A glutamate flanked by an arginine and a leucine sits on a helix of this glyoxalase from Actinomycetota, where a nanobody is modelled to dock. Nothing here is measured: the structures are predicted, and every effect on binding is a computed judgement of the interface.

The target: MASPLAVVFDCHEPRRLAAFWRELVGGGIEPATEGDDWVGLRDVPVFGHLGFQKVPEGKAVKNRVHVDLDVADIAIAVDSSRALGASVVGDVVEEPTNWFQVMRDPEGNEFCFILRKSRLVL

The starting nanobody, numbered sequentially rather than by an antibody scheme: QLQLVETGGGLVKPGGSLRLSCVVSGFTIDEYAMAWVRQAPGKELEWVSTIFELLDKIYYEDSVRGRFTISTDNAKNTLYLQMSSLKPEDTAVYYCARRGAIVLSGGFYYDPWGQGTQVTVSS

The predicted pose of the binder on its target:
């Protein structure tokens, strides 16, 4: 039986990407012991541990796995994350149970902000 | 254990200058948004300036822009605030602090904080 350990991003600039994701999801950046080829982000709510691994290759096509982030307000989340280096992909999309906005992180990885309609029933 | 220690406060005449320092241990400051926040007697906390060096972001509150400069020395893991053209309105306890994650909180909070250093601008 295997247990979840981490979600890992392959990237060109692990320290910069970890700093960006920490602003979105929280947690603490682990002290580097050697080099900048790996950066860990621990104590992330829900996800536990995110890893950032230096690789030589770039992103060639849309990712087929992505992170969804639950937010209270998509417009605020978009503005805040763009200030940190994210970019918007397309328009906000409405679904039966939520709205979502596709985003890219500073290295072009897609992720979504999700506003669940149940959150609006107070 | 995380620790932030401010120094460099004191008494200065209007128009004078001071440099505040914040020595940080327990985390690497360039990986986080680091801030100076102040509290004047009887007033609420007021954000002064933020630096997020690794993401190349520096911000100032309007009343200090052009007079204050935030910076870091990563080799010493130290945050600075160079203050010039000081006014009586700048009198406050100045704190350095690490900003929490911005998107999920819906706003700003700071953890950890330093103990603060007093700046008094008076004739």
């Amino acid at each position: 039986m295997a247990s979840p350990l981490a979600v890992v991003f392959d990237c060109h600039e692990p320290r910069r990407l970890a700093a960006f994701w920490r602003e979105l999801v929280g947690g603490g950046i682990e002290p580097a012991t050697e080099g900048d080829d790996w950066v860990g982000l621990r104590d992330v709510p829900v996800f536990g541990h995110l890893g950032f691994q230096k690789v030589p290759e770039g992103k060639a096509v849309k990712n087929r796995v992505h992170v969804d982030l639950d937010v209270a307000d998509i417009a605020i989340a978009v503005d805040s994350s763009r200030a940190l280096g994210a970019s918007v992909v397309g328009d906000v999309v409405e679904e039966p149970t939520n709205w979502f906005q596709v985003m890219r992180d500073p290295e072009g990885n897609e992720f979504c902000f999700i506003l669940r309609k149940s959150r609006l029933v107070l | 254990q995380l620790q932030l220690v401010e120094t460099g406060g004191g008494l200065v005449k209007p128009g004078g200058s001071l440099r505040l320092s914040c020595v940080v241990s327990g985390f690497t400051i360039d990986e986080y948004a680091m801030a100076w926040v102040r509290q004047a007697p009887g007033k609420e906390l007021e954000w002064v300036s933020t630096i997020f060096e690794l993401l190349d972001k520096i911000y100032y509150e309007d009343s200090v822009r052009g007079r204050f400069t935030i910076s870091t020395d990563n080799a010493k893991n130290t945050l600075y605030l160079q203050m010039s053209s000081l006014k009586p309105e700048d009198t406050a306890v100045y704190y350095c602090a690490r900003r929490g994650a911005i998107v999920l909180s819906g706003g700003f909070y700071y953890d950890p904080w330093g103990q603060g250093t007093q700046v008094t601008v008076s004739s």

That glutamate is target Glu23. In the starting design, the first baseline, it pairs with Arg99 of the binder's CDR3 loop. Binder Asp30 and Glu31 in CDR1 pair with target Arg15, while Phe52, Leu54 and Leu55 in CDR2 rest against the helix.

What does E31D+R99P do? The predicted effect is strongly negative, and the candidate has no reliable placement. Aspartate shortens the binder's reach toward target Arg15, while proline removes the charge that pairs with target Glu23 and constrains CDR3. Either could be responsible.

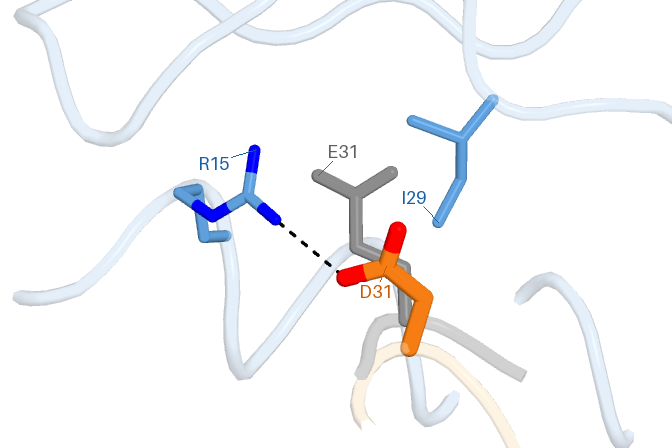
E31D is shown with the old side chain gray, the new one orange, and target Arg15 and Ile29 blue. These views use one predicted model apiece and draw its polar contacts as dashes; the text goes by what most predictions agree on, which may be fewer bonds.

How does F52G+A101G fare? It scores far below the baseline, with no dependable pose. Binder Phe52 covers target Ala19 and Glu23, and binder Ala101 also leans on that glutamate. Two glycines probably give up packing while loosening both loops.

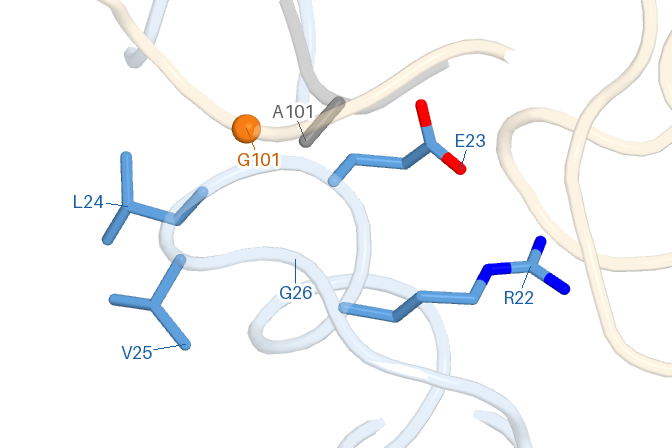
A101G appears beside target Arg22 through Gly26.

What comes of D30E+Y32D+F52L+Y59G? A large predicted loss follows, and docking becomes uncertain. Three binder rings go: Tyr32 from target Arg22 and Ile29, Phe52 from the helix, and Tyr59, which grazes target Ala83. Lost packing is a plausible cause, though the acid facing target Arg15 also lengthens.

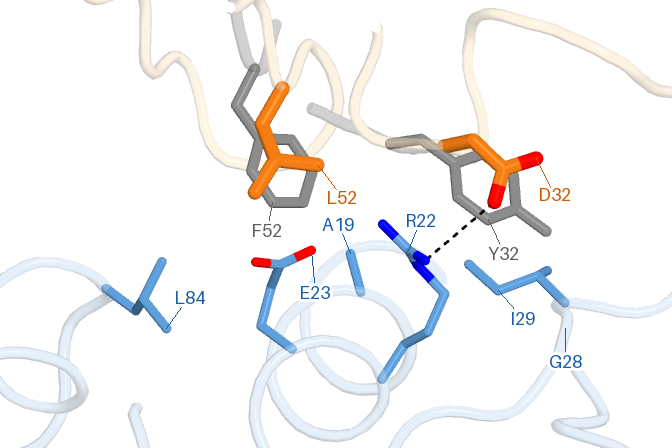
Y32D+F52L is drawn with target Ala19, Arg22, Glu23 and Ile29.

Where does D30Q+E31W stand? It is predicted to bind much more weakly, and no clear pose emerges. Both binder acids that pair with target Arg15 become neutral, presumably leaving that charge without a partner.

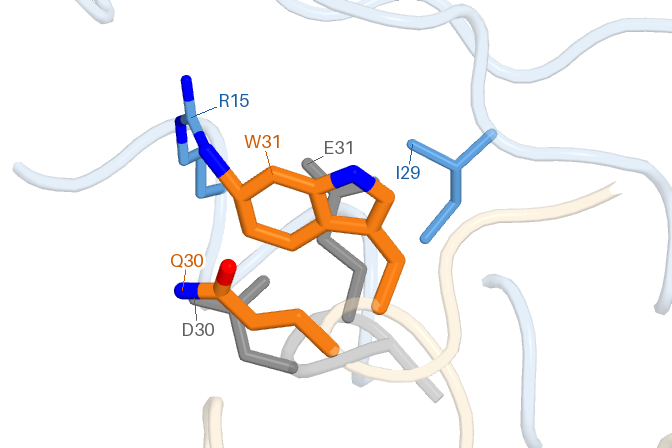
D30Q+E31W is shown near target Arg15 and Ile29.

And E31I+Y32F+F52N+D56T? This candidate scores far below the baseline and cannot be placed with confidence. It removes acids paired with target Arg15 and Arg16, the ring over target Ala19, and the hydroxyl that likely bonds to target Ile29's backbone. Their shares cannot be separated.

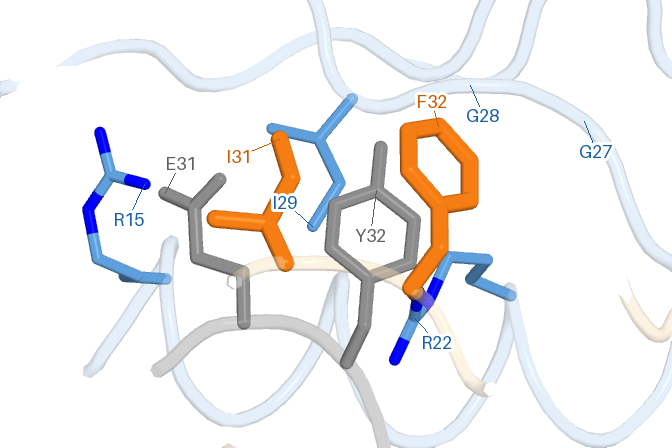
E31I+Y32F appears with target Arg15, Arg22 and Ile29.

What is the effect of Y32M+F52K+G100D+I102H? It is predicted to be strongly negative, leaving the pose unresolved. Flexible chains replace two packing rings. In CDR3, aspartate risks repulsion from target Glu23, and histidine replaces an isoleucine whose backbone bonds to that glutamate.

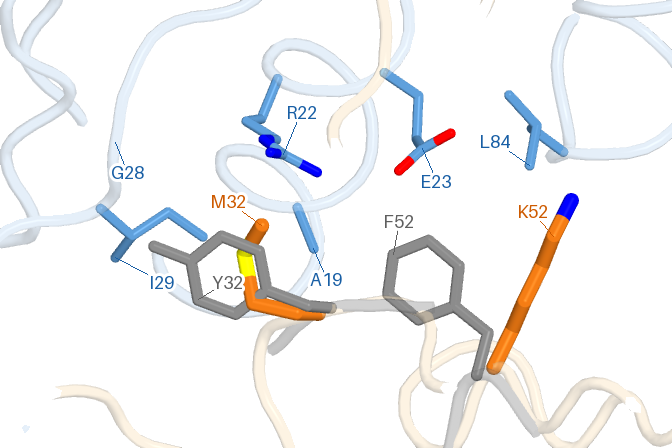
Y32M+F52K is overlaid on the baseline pose near target Arg22, Glu23 and Ile29.

How does D30P+L55Y+K57R+A101D compare? It is predicted to bind far worse, without a trustworthy pose. Proline forfeits a salt bridge to target Arg15, and bulkier residues replace those touching target Ala19 and Ala83. Binder Asp101 would face target Glu23, probably an unfavorable meeting of acids.

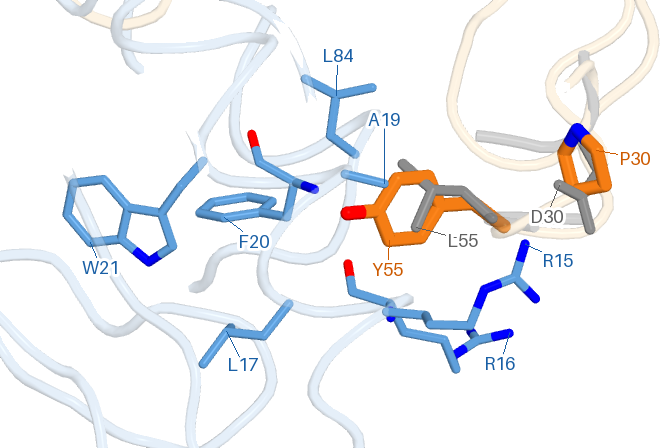
D30P+L55Y is overlaid on the baseline pose near target Arg15, Ala19 and Phe20.

What about E31D+R99P+A101G+Y109R? The predicted loss is large, and placement is unclear. Binder Tyr109 has no lasting target contact, while binder Ala101 rests on target Glu23. Changing them fails to rescue E31D+R99P, which still lacks the salt bridge to that glutamate.

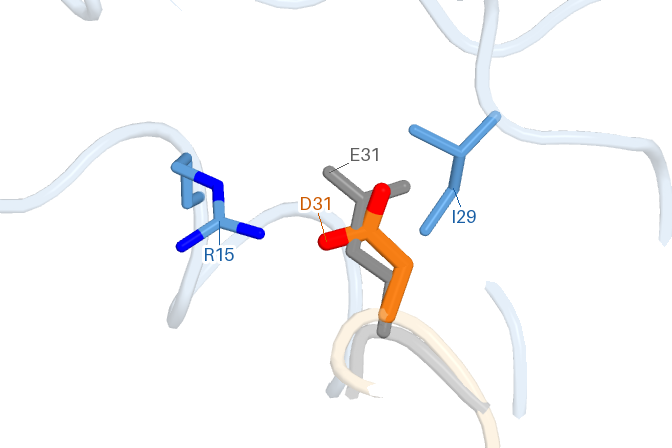
E31D is overlaid on the baseline pose beside target Arg15 and Ile29.

What does E31D+Y32H bring? It scores far below the baseline, with no convincing pose. Both CDR1 side chains shorten, so together they may fit less well against target Arg15, Arg22 and Ile29.

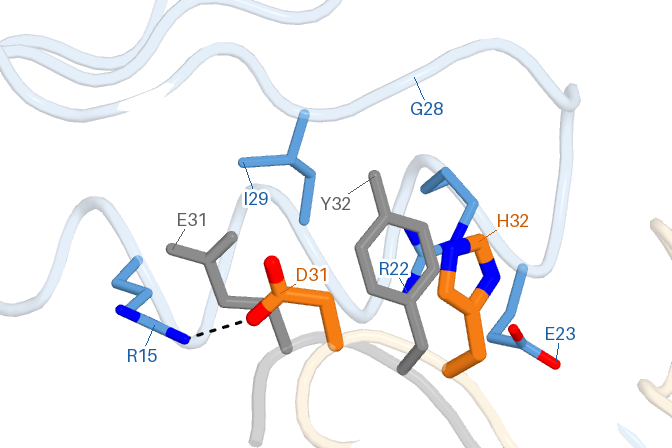
E31D+Y32H is drawn with target Arg15, Arg22 and Ile29.

What happens with K57I+A101G? The predicted effect is positive, and this becomes the baseline. In CDR2, Lys57's hydrogen bond to target Ala83's backbone gives way to Ile57 against target Leu84, a natural hydrophobic match. Binder Gly101 only brushes target Glu23. Elsewhere in the binder, Leu55 reaches target Phe20, Arg98 escapes the like charge of target Arg22, and Tyr32 releases target Ile29. Neither substitution can claim the gain alone.

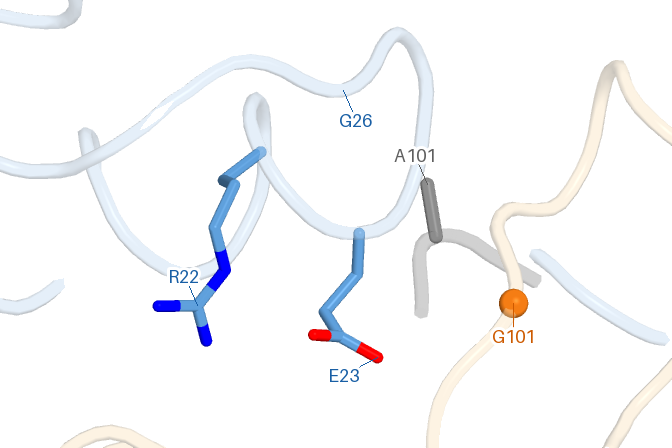
A101G appears with target Arg22, Glu23 and Gly26.

How does I29V+A33S fare? It is predicted to bind worse. Binder position 29 makes no lasting contact either way, and binder Ser33 merely grazes target Glu23. Binder Leu55 loses target Leu84, but the contacts offer no clear explanation.

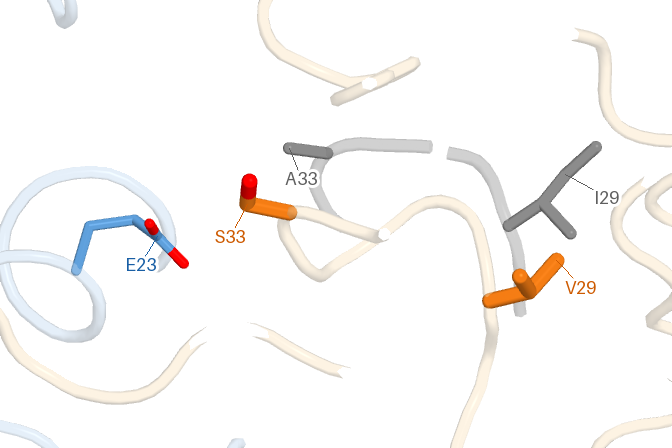
I29V+A33S is shown with target Glu23.

What follows from F52S+L54Y? The result is a predicted loss, with a shifted pose. Binder Ser52 scarcely reaches the helix, and binder Tyr54 trades target Arg15 and Arg16 for target Ile29. Binder Glu53 gains a salt bridge to target Arg22, apparently too little to offset both lost bridges to target Arg15.

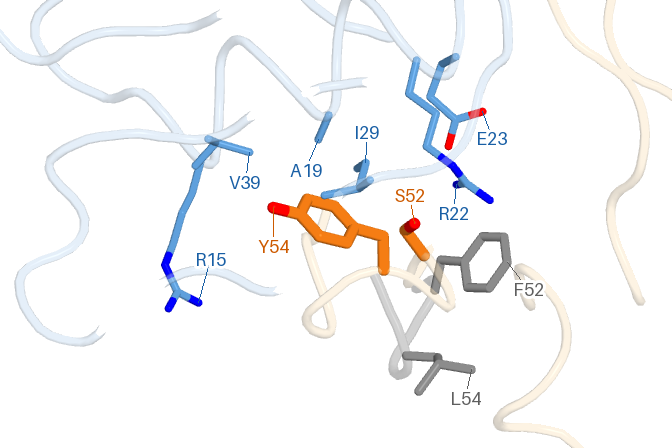
F52S+L54Y appears near target Ala19, Glu23 and Ile29, with the old binder overlaid on the new pose.

And E31D+F52H+G100T+I102G? This candidate is predicted to bind much more tightly and becomes the baseline. Binder Asp31 keeps the bridge to target Arg15, although its neighbor Asp30 loses its own, and binder His52 still lies against target Glu23. Binder Thr100 adds a hydrogen bond to target Arg22, and binder Tyr32 regains target Ile29. Binder Gly102 surrenders packing, perhaps letting CDR3 settle closer. No substitution is isolated, but E31D is evidently tolerable here.

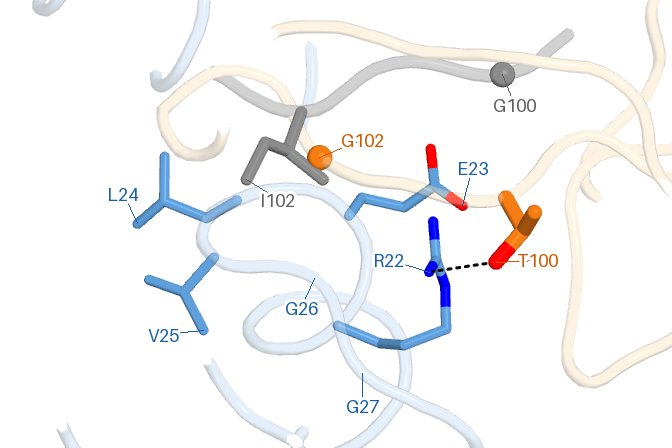
G100T+I102G is drawn along target Arg22 through Gly27.

Where does Y32F+A33R+S105I+F108E stand? It scores far below the baseline. On the binder, Arg33 bridges to target Glu23, but Arg99 loses that bridge and Glu108 abandons Phe108's packing there. Binder Phe32 and Ile105 lack the hydroxyls to bond to the backbones of target Ile29 and Val25. The new contacts seemingly cannot repay these losses.

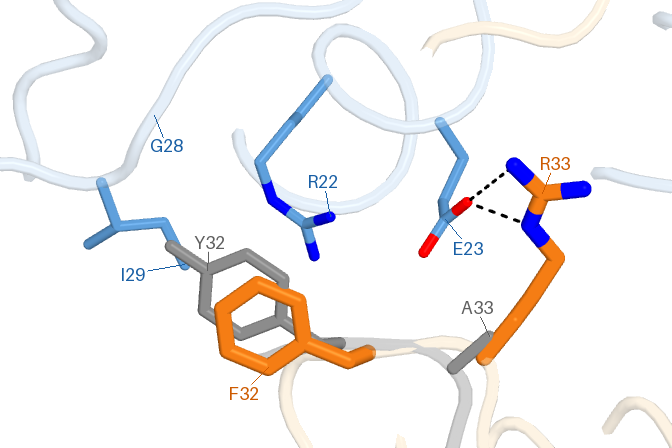
Y32F+A33R appears with target Arg22, Glu23 and Ile29.

What does L55W+T100W+G101H+L104W do? The predicted effect is strongly negative, with no settled docking. Bulky rings replace two well-packed binder leucines and two residues hydrogen-bonded to target Arg22, so crowding is likely.

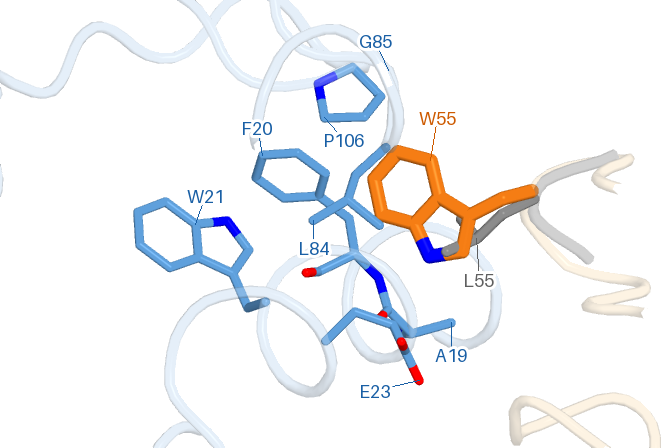
L55W is overlaid on the baseline pose near target Ala19, Phe20 and Glu23.

How does A33V+H52A+L55F+G102L compare? It is predicted to bind far worse, and its position is uncertain. All four binder sites touch target Glu23 in the baseline, two only lightly. Enlarging three while removing the ring from the fourth probably spoils the fit.

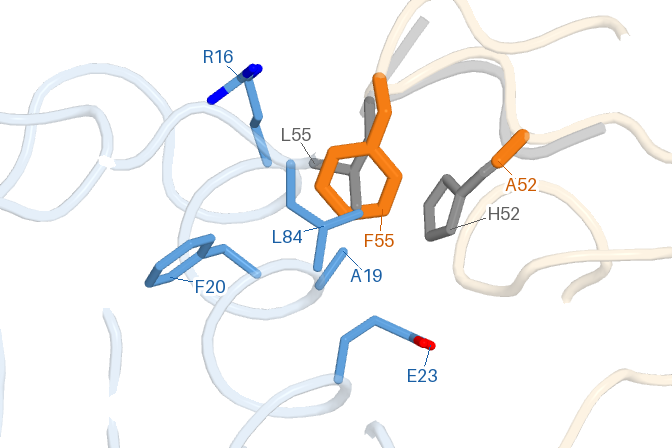
H52A+L55F is shown with target Ala19, Phe20 and Glu23.

What about H52F+R99P+T100G+G102I? The predicted loss is large, with no reliable pose. Three substitutions restore earlier residues, removing the threonine bonded to target Arg22. Those residues dock in earlier baselines, so suspicion falls on proline, which eliminates the salt bridge to target Glu23.

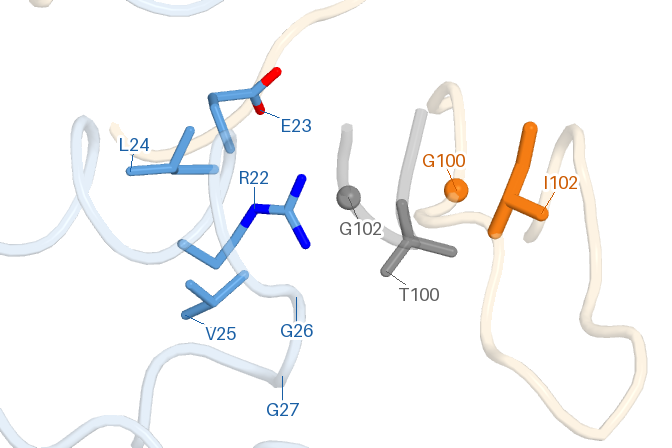
T100G+G102I is overlaid on the baseline pose along target Arg22 through Gly27.

The best design carries E31D+F52H+K57I+G100T+A101G+I102G and scores far above the start, with a confidently predicted interface.

Its sequence: QLQLVETGGGLVKPGGSLRLSCVVSGFTIDDYAMAWVRQAPGKELEWVSTIHELLDIIYYEDSVRGRFTISTDNAKNTLYLQMSSLKPEDTAVYYCARRTGGVLSGGFYYDPWGQGTQVTVSS

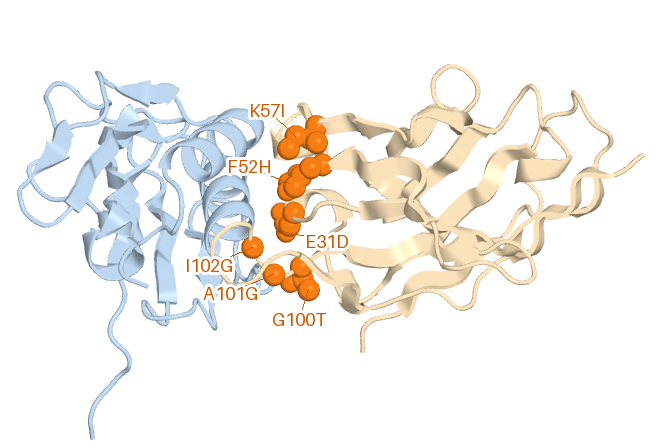
The final complex shows the target pale blue, the binder pale orange and the changed side chains as orange spheres.

The predictions favor a binder that surrounds target Glu23 with Arg99 for charge and rings at 52 and 108 for packing. They favor an acid at 31 for target Arg15, Tyr32 against target Arg22 and Ile29, and aliphatic residues at 54, 55 and 57 over target Ala19, Phe20 and Leu84. In CDR3, small residues at 100 to 102 accompany hydrogen bonds to target Arg22, while Val103 and Leu104 bond to and cover target Leu24, and Ser105 bonds to target Val25. Although all are tested only in combination, the changes to avoid appear to be proline at 99, acids beside target Glu23, neutralizing the CDR1 acids, replacing binder Tyr32, and adding bulk where CDR3 hugs the helix.